Substitutions in an antibody Fv designed against a copper chaperone

The target was the cytochrome c oxidase copper chaperone from Poaceae, possibly a single domain of it: MGNSTSVKTEASDSAEQPATPAPAPETKPKKKICCACPDTKKLRDDCIVQNGEDACGKFIEAHLQCLRAEGFNV

The starting Fv, numbered sequentially along its heavy (H:) and light (L:) chains, was: VH: QVQLVQSGAEVKKPGASVKVSCKASGYPIIRYYIHWVRQAPGQGLEWIGEFVTRYGITNYNEKFKSKATMTVDTSTNTAYMELSSLRSEDTAVYYCASFDDLSTTIALKYWGQGTLVTVSS VL: DIQMTQSPSSLSASVGDRVTITCSASSSIYNTYWYQQKPGKAPKLLIYDTSNLQSGVPSRFSGSGSGTDYTFTISSLQPEDIATYYCQQDLRFPLTFGQGTKVEIK

Computed backbone of the complex, before any changes:
């Protein structure tokens, strides 16, 4: 829970209409890959710790899909 | 347990290149984020970049983007950093440091012993 | 780039003293990390995520803070705590460290 949200009201010059619902850093903000997709990362990590990597292909792929949606080239 | 062992000290002349190695043990290097950090004599710590081994992603400090090249050889469990066009101000101890991809914390937990690179004419 | 400024640059204290080091970020960050470096050795992680003690680190070390202002404390200085201490931010690339605080015994 960040006290200073990185979302700021933009004074747009009207040339730009967001085609997406949220202009706050939702258009592929600069997150570090270690810190992106925390929900899928936790599920992947928990599975790997408990069962070993070979048993966790489903969770690994889900995390990769989330990273790709965030704009990472993985 | 997890250990990072670096190559030995190097003495180079200005204009030369050097390649520092960082061999991981304890876990396959694909599990680590590999960072490089330098420290000039009597000075503080300066981040050079990171190599995200699982995905092959690099992030360089812009200051070092034309100076340093980071690579990883997973078959030998070894990370490398090559420094080109060396100048006297590149004289420093170079550290590799890492954390596990499975960690929720990106803190640099594991450190190599450092490699002194001395650049002098 | 986010600049991390430590204060003081050096200090000298007696065994048993409470030592406080501050780290100020040039813009708001979420967490700090604190490292100890003894002469001739690699840095050692002491505190992660601002206030969490790394495994094996004595409980006399602690950290706190938020926003731009962070604090590292040694509650009772011991002779083996002679070292230089660094804070680090990890919010934005390039990752940056404070300039260091050298701690000595009187």
């Amino acid at each position: 829970m960040g006290n200073s949200t990185s979302v700021k009201t933009e004074a747009s010059d009207s040339a730009e209409q967001p085609a997406t619902p949220a202009p706050a850093p939702e258009t592929k903000p600069k997150k570090k890959i270690c810190c992106a997709c925390p929900d899928t990362k936790k599920l992947r990590d928990d599975c790997i710790v408990q069962n070993g990597e070979d048993a966790c292909g489903k969770f690994i792929e889900a995390h990769l899909q989330c990273l790709r949606a965030e704009g990472f080239n993985v | 347990q997890v250990q990072l062992v670096q190559s030995g000290a190097e003495v180079k002349k200005p204009g030369a290149s050097v390649k520092v190695s960082c061999k991981a043990s304890g876990y396959p290097i694909i599990r680590y984020y590999i960072h490089w950090v330098r420290q000039a004599p009597g000075q503080g710590l300066e981040w050079i970049g990171e190599f995200v081994t699982r995905y092959g992603i690099t992030n360089y400090n812009e200051k070092f983007k034309s100076k340093a090249t980071m690579t990883v050889d997973t078959s030998t469990n070894t990370a490398y950093m090559e420094l080109s066009s060396l100048r006297s101000e590149d004289t420093a101890v170079y550290y590799c440091a890492s954390f596990d991809d499975l960690s929720t914390t990106i803190a640099l937990k594991y450190w190599g012993q450092g490699t002194l690179v001395t650049v002098s004419s | 780039d986010i600049q991390m400024t430590q204060s003081p640059s050096s200090l000298s204290a007696s065994v048993g003293d409470r030592v406080t080091i501050t780290c100020s970020a040039s813009s708001s960050i979420y967490n700090t990390y604190w490292y100890q470096q003894k002469p001739g050795k690699a840095p050692k992680l002491l505190i992660y995520d601002t206030s969490n003690l790394q495994s094996g680190v004595p409980s006399r070390f602690s950290g706190s803070g938020s926003g731009t202002d962070y604090t590292f404390t040694i509650s009772s200085l011991q002779p083996e705590d002679i070292a230089t201490y660094y804070c680090q931010q990890d919010l934005r690339f390039p990752l940056t460290f404070g300039q260091g605080t050298k701690v000595e015994i009187k």

All structures and binding effects below were predicted by computation, and none was measured.

The first variant, H:T104D + L:R92E, was a better predicted binder than the starting design and became the baseline. Neither position, in CDR-H3 and CDR-L3 respectively, held a steady target contact before or after. The added negative charge may have suited the target's lysine-rich stretch from K28 to K32, but no direct contact explained the gain.

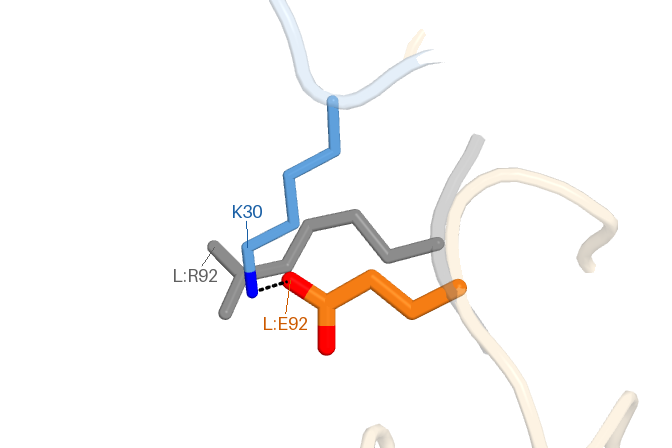
L:R92E is shown with target K30, with the old side chain gray, the new one orange and the target blue, as in all the close-ups. In every panel, a dashed line is a polar contact in that particular model; the text follows the consensus of the predictions, so the two can differ.

H:Y55R + H:S103V produced a large predicted loss. In CDR-H2, H:Y55 had packed against target I33, L64, L67 and V74 and hydrogen-bonded to R44, while H:S103 in CDR-H3 had only grazed K41. The variant could not be placed reliably on the target. A charged arginine plausibly suited that hydrophobic patch poorly, although the valine may also have contributed.

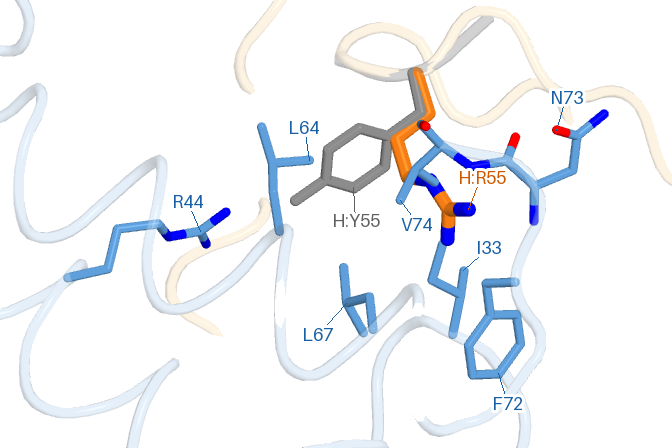
H:Y55R is laid onto the earlier design's pose, with target residues including I33, R44, L64, L67 and V74.

H:Y55L + L:L91W was expected to hurt binding. The pose shifted, and the leucine kept only target I33 among the tyrosine's partners. L:W91 in CDR-L3 brushed T27 and K32, where L:L91 had brushed K32. Hydrophobicity alone seemed insufficient at H:55, since leucine lacks both the reach of the ring and its hydroxyl.

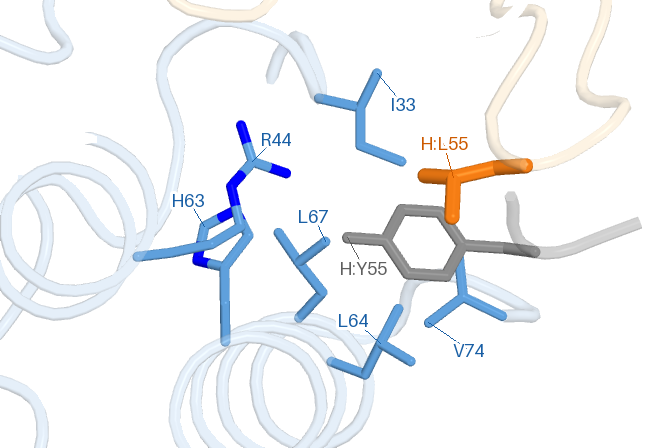
H:Y55L is shown with target I33, R44, H63, L64, L67 and V74.

H:L102M + L:Y30H gave a poorer predicted binder. In CDR-H3, methionine preserved the leucine's packing on target D45 and I48 and also reached V49. Elsewhere, H:I106 gained packing on target K32 and L:L91 gained a backbone hydrogen bond to it. Position L:30, in CDR-L1, had no lasting contact with either side chain. The contacts therefore did not account for the loss.

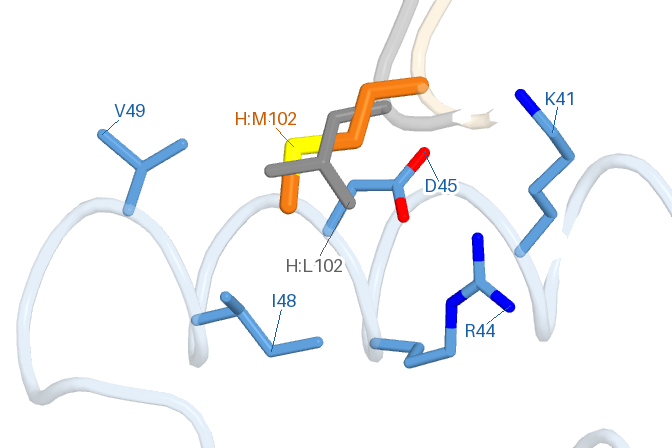
H:L102M is shown with target K41, R44, D45, I48 and V49.

H:Y33R + L:E92D was predicted to be strongly deleterious. H:Y33 in CDR-H1 had rested on target I33 and C34 and hydrogen-bonded to the C34 backbone, whereas L:E92 had no steady partner. No dependable pose emerged for the variant. Replacing a ring with a flexible cation on this nonpolar surface seemed a likelier cause than shortening an acidic side chain.

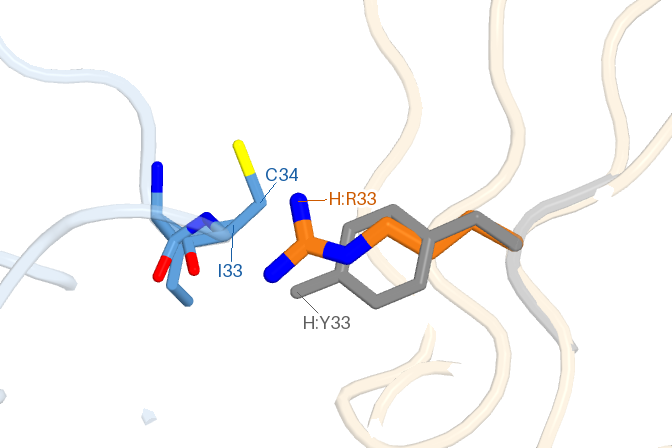
H:Y33R is laid onto the earlier design's pose beside target I33 and C34.

With H:L102Y + L:F93D came a predicted loss. The pose moved, though the tyrosine still lay against target D45 and I48. In CDR-L3, the packing of L:F93 on target K32 gave way to a salt bridge. A lysine offers a nonpolar stem as well as a charged tip, and covering the stem may have been worth more, but the bulkier H:Y102 could equally have been responsible.

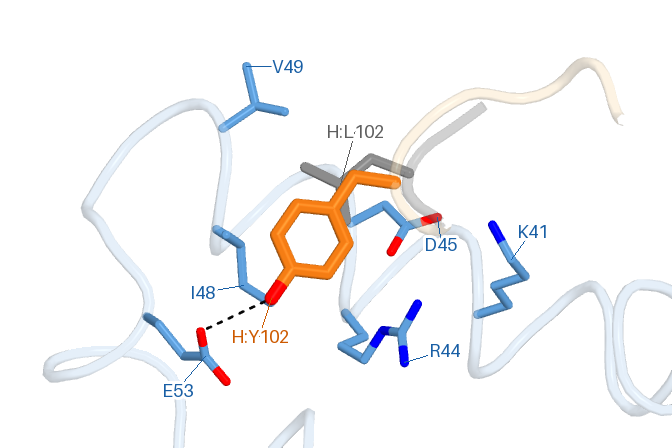
H:L102Y is shown with target residues including D45, I48 and V49.

H:I106L + L:L95G was predicted to be neutral, so the baseline stayed. Leucine in CDR-H3 covered target C34 and C35 as isoleucine had, consistent with their similar size and chemistry. Glycine at L:95 in CDR-L3 gave up only a marginal contact with target K32.

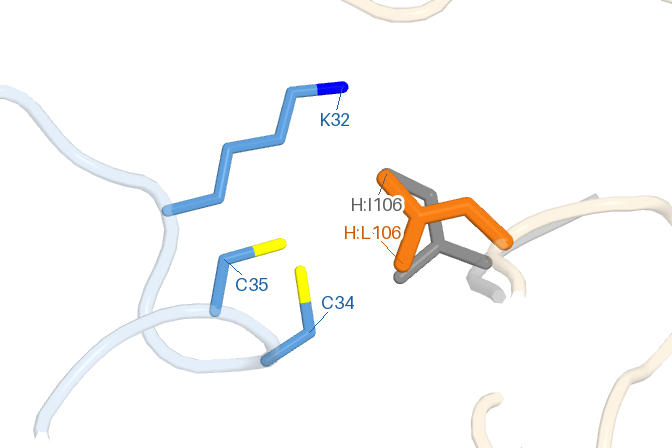
H:I106L is shown with target K32, C34 and C35.

H:I30T + H:I106P brought a predicted gain and became the baseline, retaining H:D104 and L:E92. The pose shifted, and the proline packed on target C34 but no longer on C35. H:30 in CDR-H1 formed no stable contact either way. Proline restricts the backbone and may have held CDR-H3 in a useful shape, but the contacts did not explain the gain, and neither substitution was tested alone.

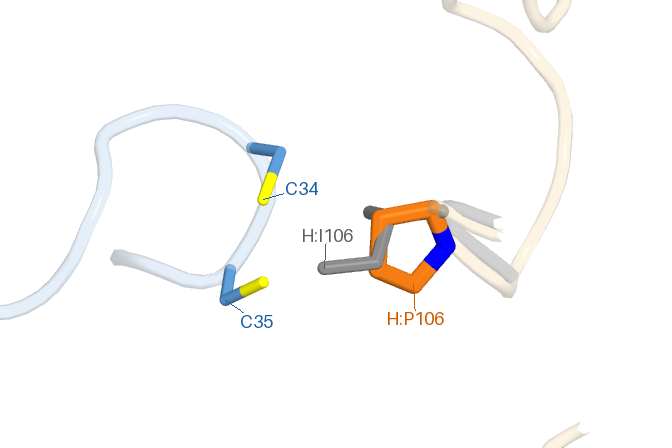
H:I106P is shown with target C34 and C35, with the old binder laid onto the new pose.

H:T105S + L:D90S left predicted binding about unchanged and was not kept. L:D90 in CDR-L3 had held target K32 through a salt bridge and a backbone hydrogen bond. Serine kept the backbone bond and replaced the bridge with another hydrogen bond, suggesting that a small polar group could suffice. H:105 in CDR-H3 remained without a steady partner. In the shifted pose, H:P106 left target C34 and H:D104 approached the like-charged D45.

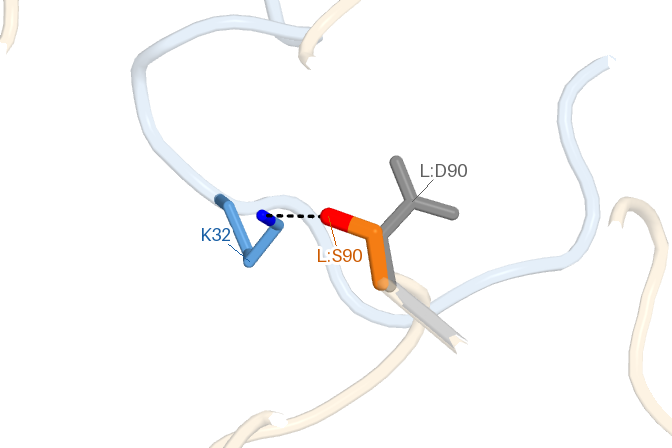
L:D90S is shown with target K32.

H:D100S + L:L91Y was predicted to be deleterious. The pose changed, with L:Y91 packing on target K28 where the leucine had skimmed K32, and H:D101 gained a backbone hydrogen bond to target R44. H:100 in CDR-H3 had no consistent target contact in either design. The aspartate might have supported the loop or contributed useful charge, but the contacts offered no clear cause.

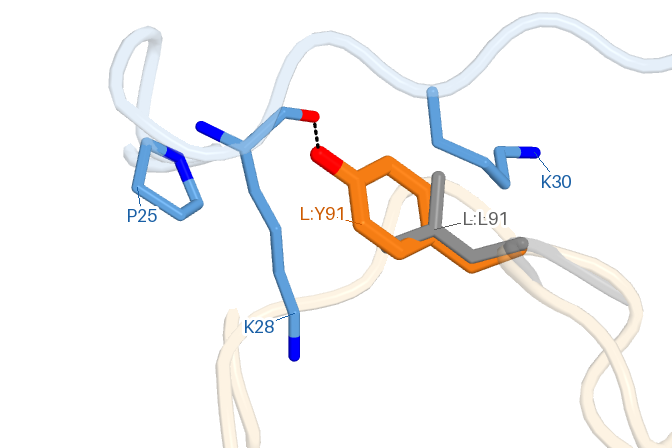
L:L91Y is shown with target P25, K28 and K30, with the old binder laid onto the new pose.

H:Y55L + L:F93Y was a poorer predicted binder. In an altered pose, the leucine made only glancing contact with target I33, L64 and V74, and lost L67 and the hydrogen bond to R44. L:Y93 preserved aromatic packing on target K32, which L:L95 now joined. Both variants containing H:Y55L had thus stripped contacts from the same patch, making it the more probable cause.

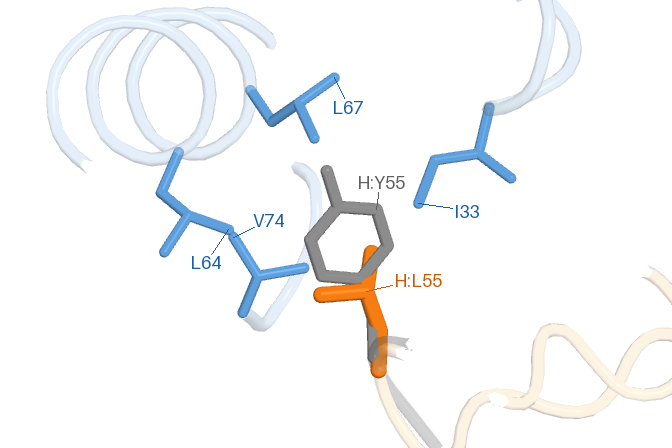
H:Y55L is shown with target I33, L64, L67 and V74, with the old binder laid onto the new pose.

H:K109T + L:L91Y made no appreciable predicted difference, and the baseline stood. H:109 in CDR-H3 had no steady contact before or after. As the pose shifted, L:Y91 settled on target P29 and H:Y33 gained a hydrogen bond to the backbone of target C34. Tyrosine at L:91 therefore appeared tolerable, which pointed toward H:D100S in the earlier loss without proving it.

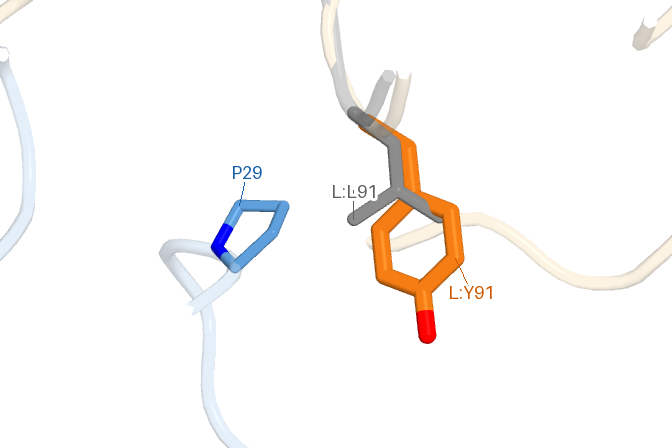
L:L91Y is shown with target P29.

H:N59S + L:D90W was expected to hurt. Tryptophan packed on target K32 but lost both polar links that the aspartate had made. H:59 in CDR-H2 had no regular partner in either form. The shifted pose added H:P106 packing on target C35 and a backbone hydrogen bond from L:L91 to K32. These apparently did not compensate, perhaps because L:90 was better suited to a small polar side chain.

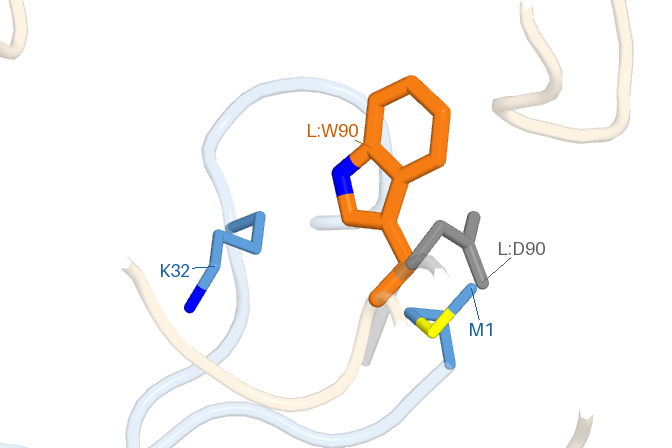
L:D90W is shown with target M1 and K32.

For H:Y55R + L:L91P, the predicted loss was large. The arginine retained only target V74 from the tyrosine's contacts. In the rearranged complex, L:P91 packed on target K32 and H:P106 reached C35, but L:D90 lost its backbone hydrogen bond to K32. Proline may have distorted CDR-L3, yet a second severe loss with H:Y55R supported a mismatch between arginine and the hydrophobic patch, which also lay beside the positive target R44.

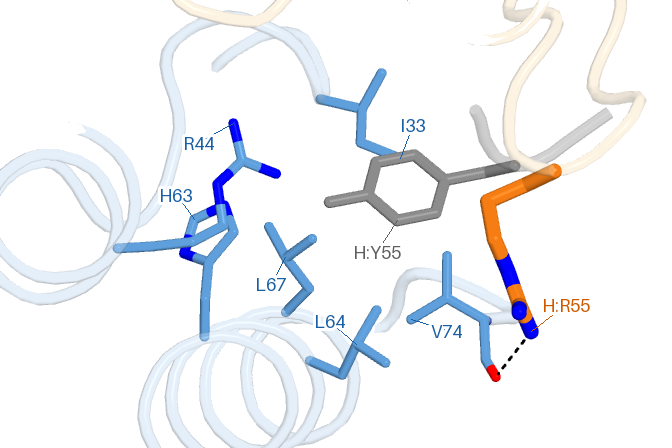
H:Y55R is shown with target I33, R44, H63, L64, L67 and V74.

H:Y33I + L:D90N resulted in a predicted loss. The pose shifted, and the isoleucine only grazed target C34, where the tyrosine had covered both I33 and C34. Asparagine hydrogen-bonded to target K32 and kept the backbone bond, much as serine had in a neutral variant. The missing ring at H:33 was therefore the likelier explanation.

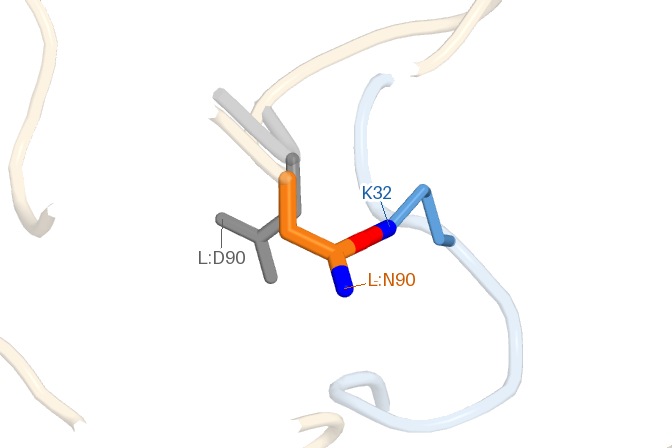
L:D90N is shown with target K32.

H:Y33L + H:F51G was a much poorer predicted binder. Leucine made only faint contact with target I33 and C34, although H:P106 picked up C35 in the changed pose. H:F51 in CDR-H2 had no steady target contact, but reducing it to glycine may have removed support within the antibody. That could have compounded the weaker packing at H:33.

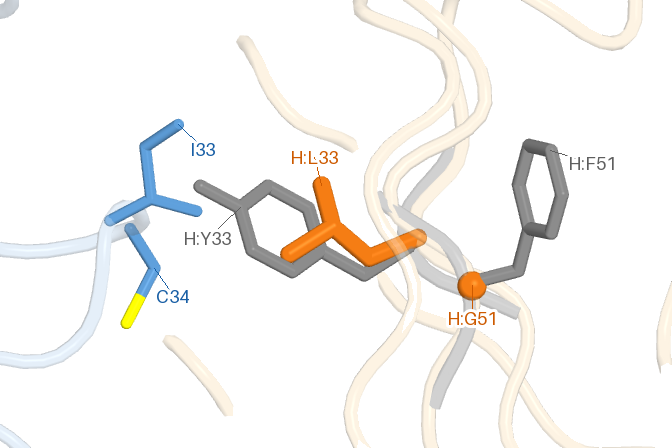
H:Y33L + H:F51G is shown with target I33 and C34, with the old binder laid onto the new pose.

H:N59L + L:D90R was predicted to be deleterious. Arginine kept the backbone hydrogen bond to target K32 but lost the salt bridge, and H:59 again had no steady partner. The pose shifted, adding hydrogen bonds between H:Y33 and the target C34 backbone and between the L:L91 backbone and K32. A long cation was plausibly a poor neighbor for lysine, though both this variant and the one with L:D90W had also replaced H:N59.

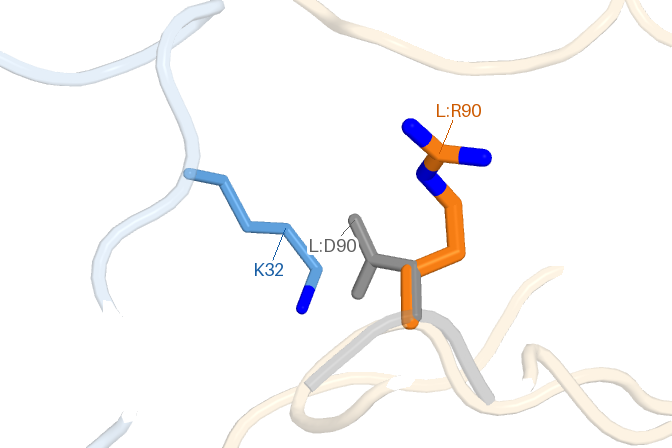
L:D90R is shown with target K32, with the old binder laid onto the new pose.

The best design overall carried H:I30T + H:T104D + H:I106P + L:R92E. It was a far better predicted binder than the start, with a confidently modelled interface, and its sequence was: VH: QVQLVQSGAEVKKPGASVKVSCKASGYPITRYYIHWVRQAPGQGLEWIGEFVTRYGITNYNEKFKSKATMTVDTSTNTAYMELSSLRSEDTAVYYCASFDDLSDTPALKYWGQGTLVTVSS VL: DIQMTQSPSSLSASVGDRVTITCSASSSIYNTYWYQQKPGKAPKLLIYDTSNLQSGVPSRFSGSGSGTDYTFTISSLQPEDIATYYCQQDLEFPLTFGQGTKVEIK

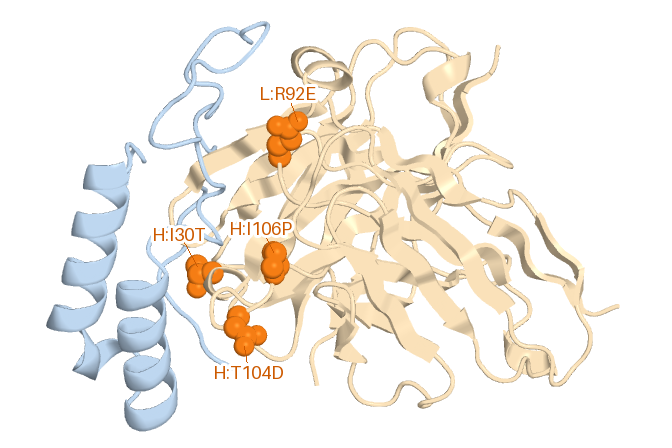
The whole final complex is shown with the target pale blue, the binder pale orange and the side chains that differ from the start as orange spheres.

The predictions favored keeping two tyrosines on the target's nonpolar surfaces: H:Y55 against I33, L64, L67 and V74, with a hydrogen bond to R44, and H:Y33 against I33 and C34. Every variant that replaced either one with an aliphatic residue or arginine was a predicted loss, although each carried a second substitution. H:V52, H:F99 and H:P106 completed the packing around target I33 and C34.

On the target's helical surface, the favored design kept H:D101 paired with R44, backbone hydrogen bonds from H:D101 and H:S103 to K41, H:R54 paired with E53, and leucine at H:102 against D45 and I48. For target K32, the predictions favored an aromatic residue at L:93 and a small polar one at L:90, either aspartate or serine, while variants with tryptophan or arginine at L:90 fared worse. They also favored the acidic pair H:D104 and L:E92, and H:T30 together with H:P106, even though three of these four residues held no steady target contact. Extra contacts alone were a poor guide, and the predictions argued most clearly against gaining them at the expense of the two tyrosines.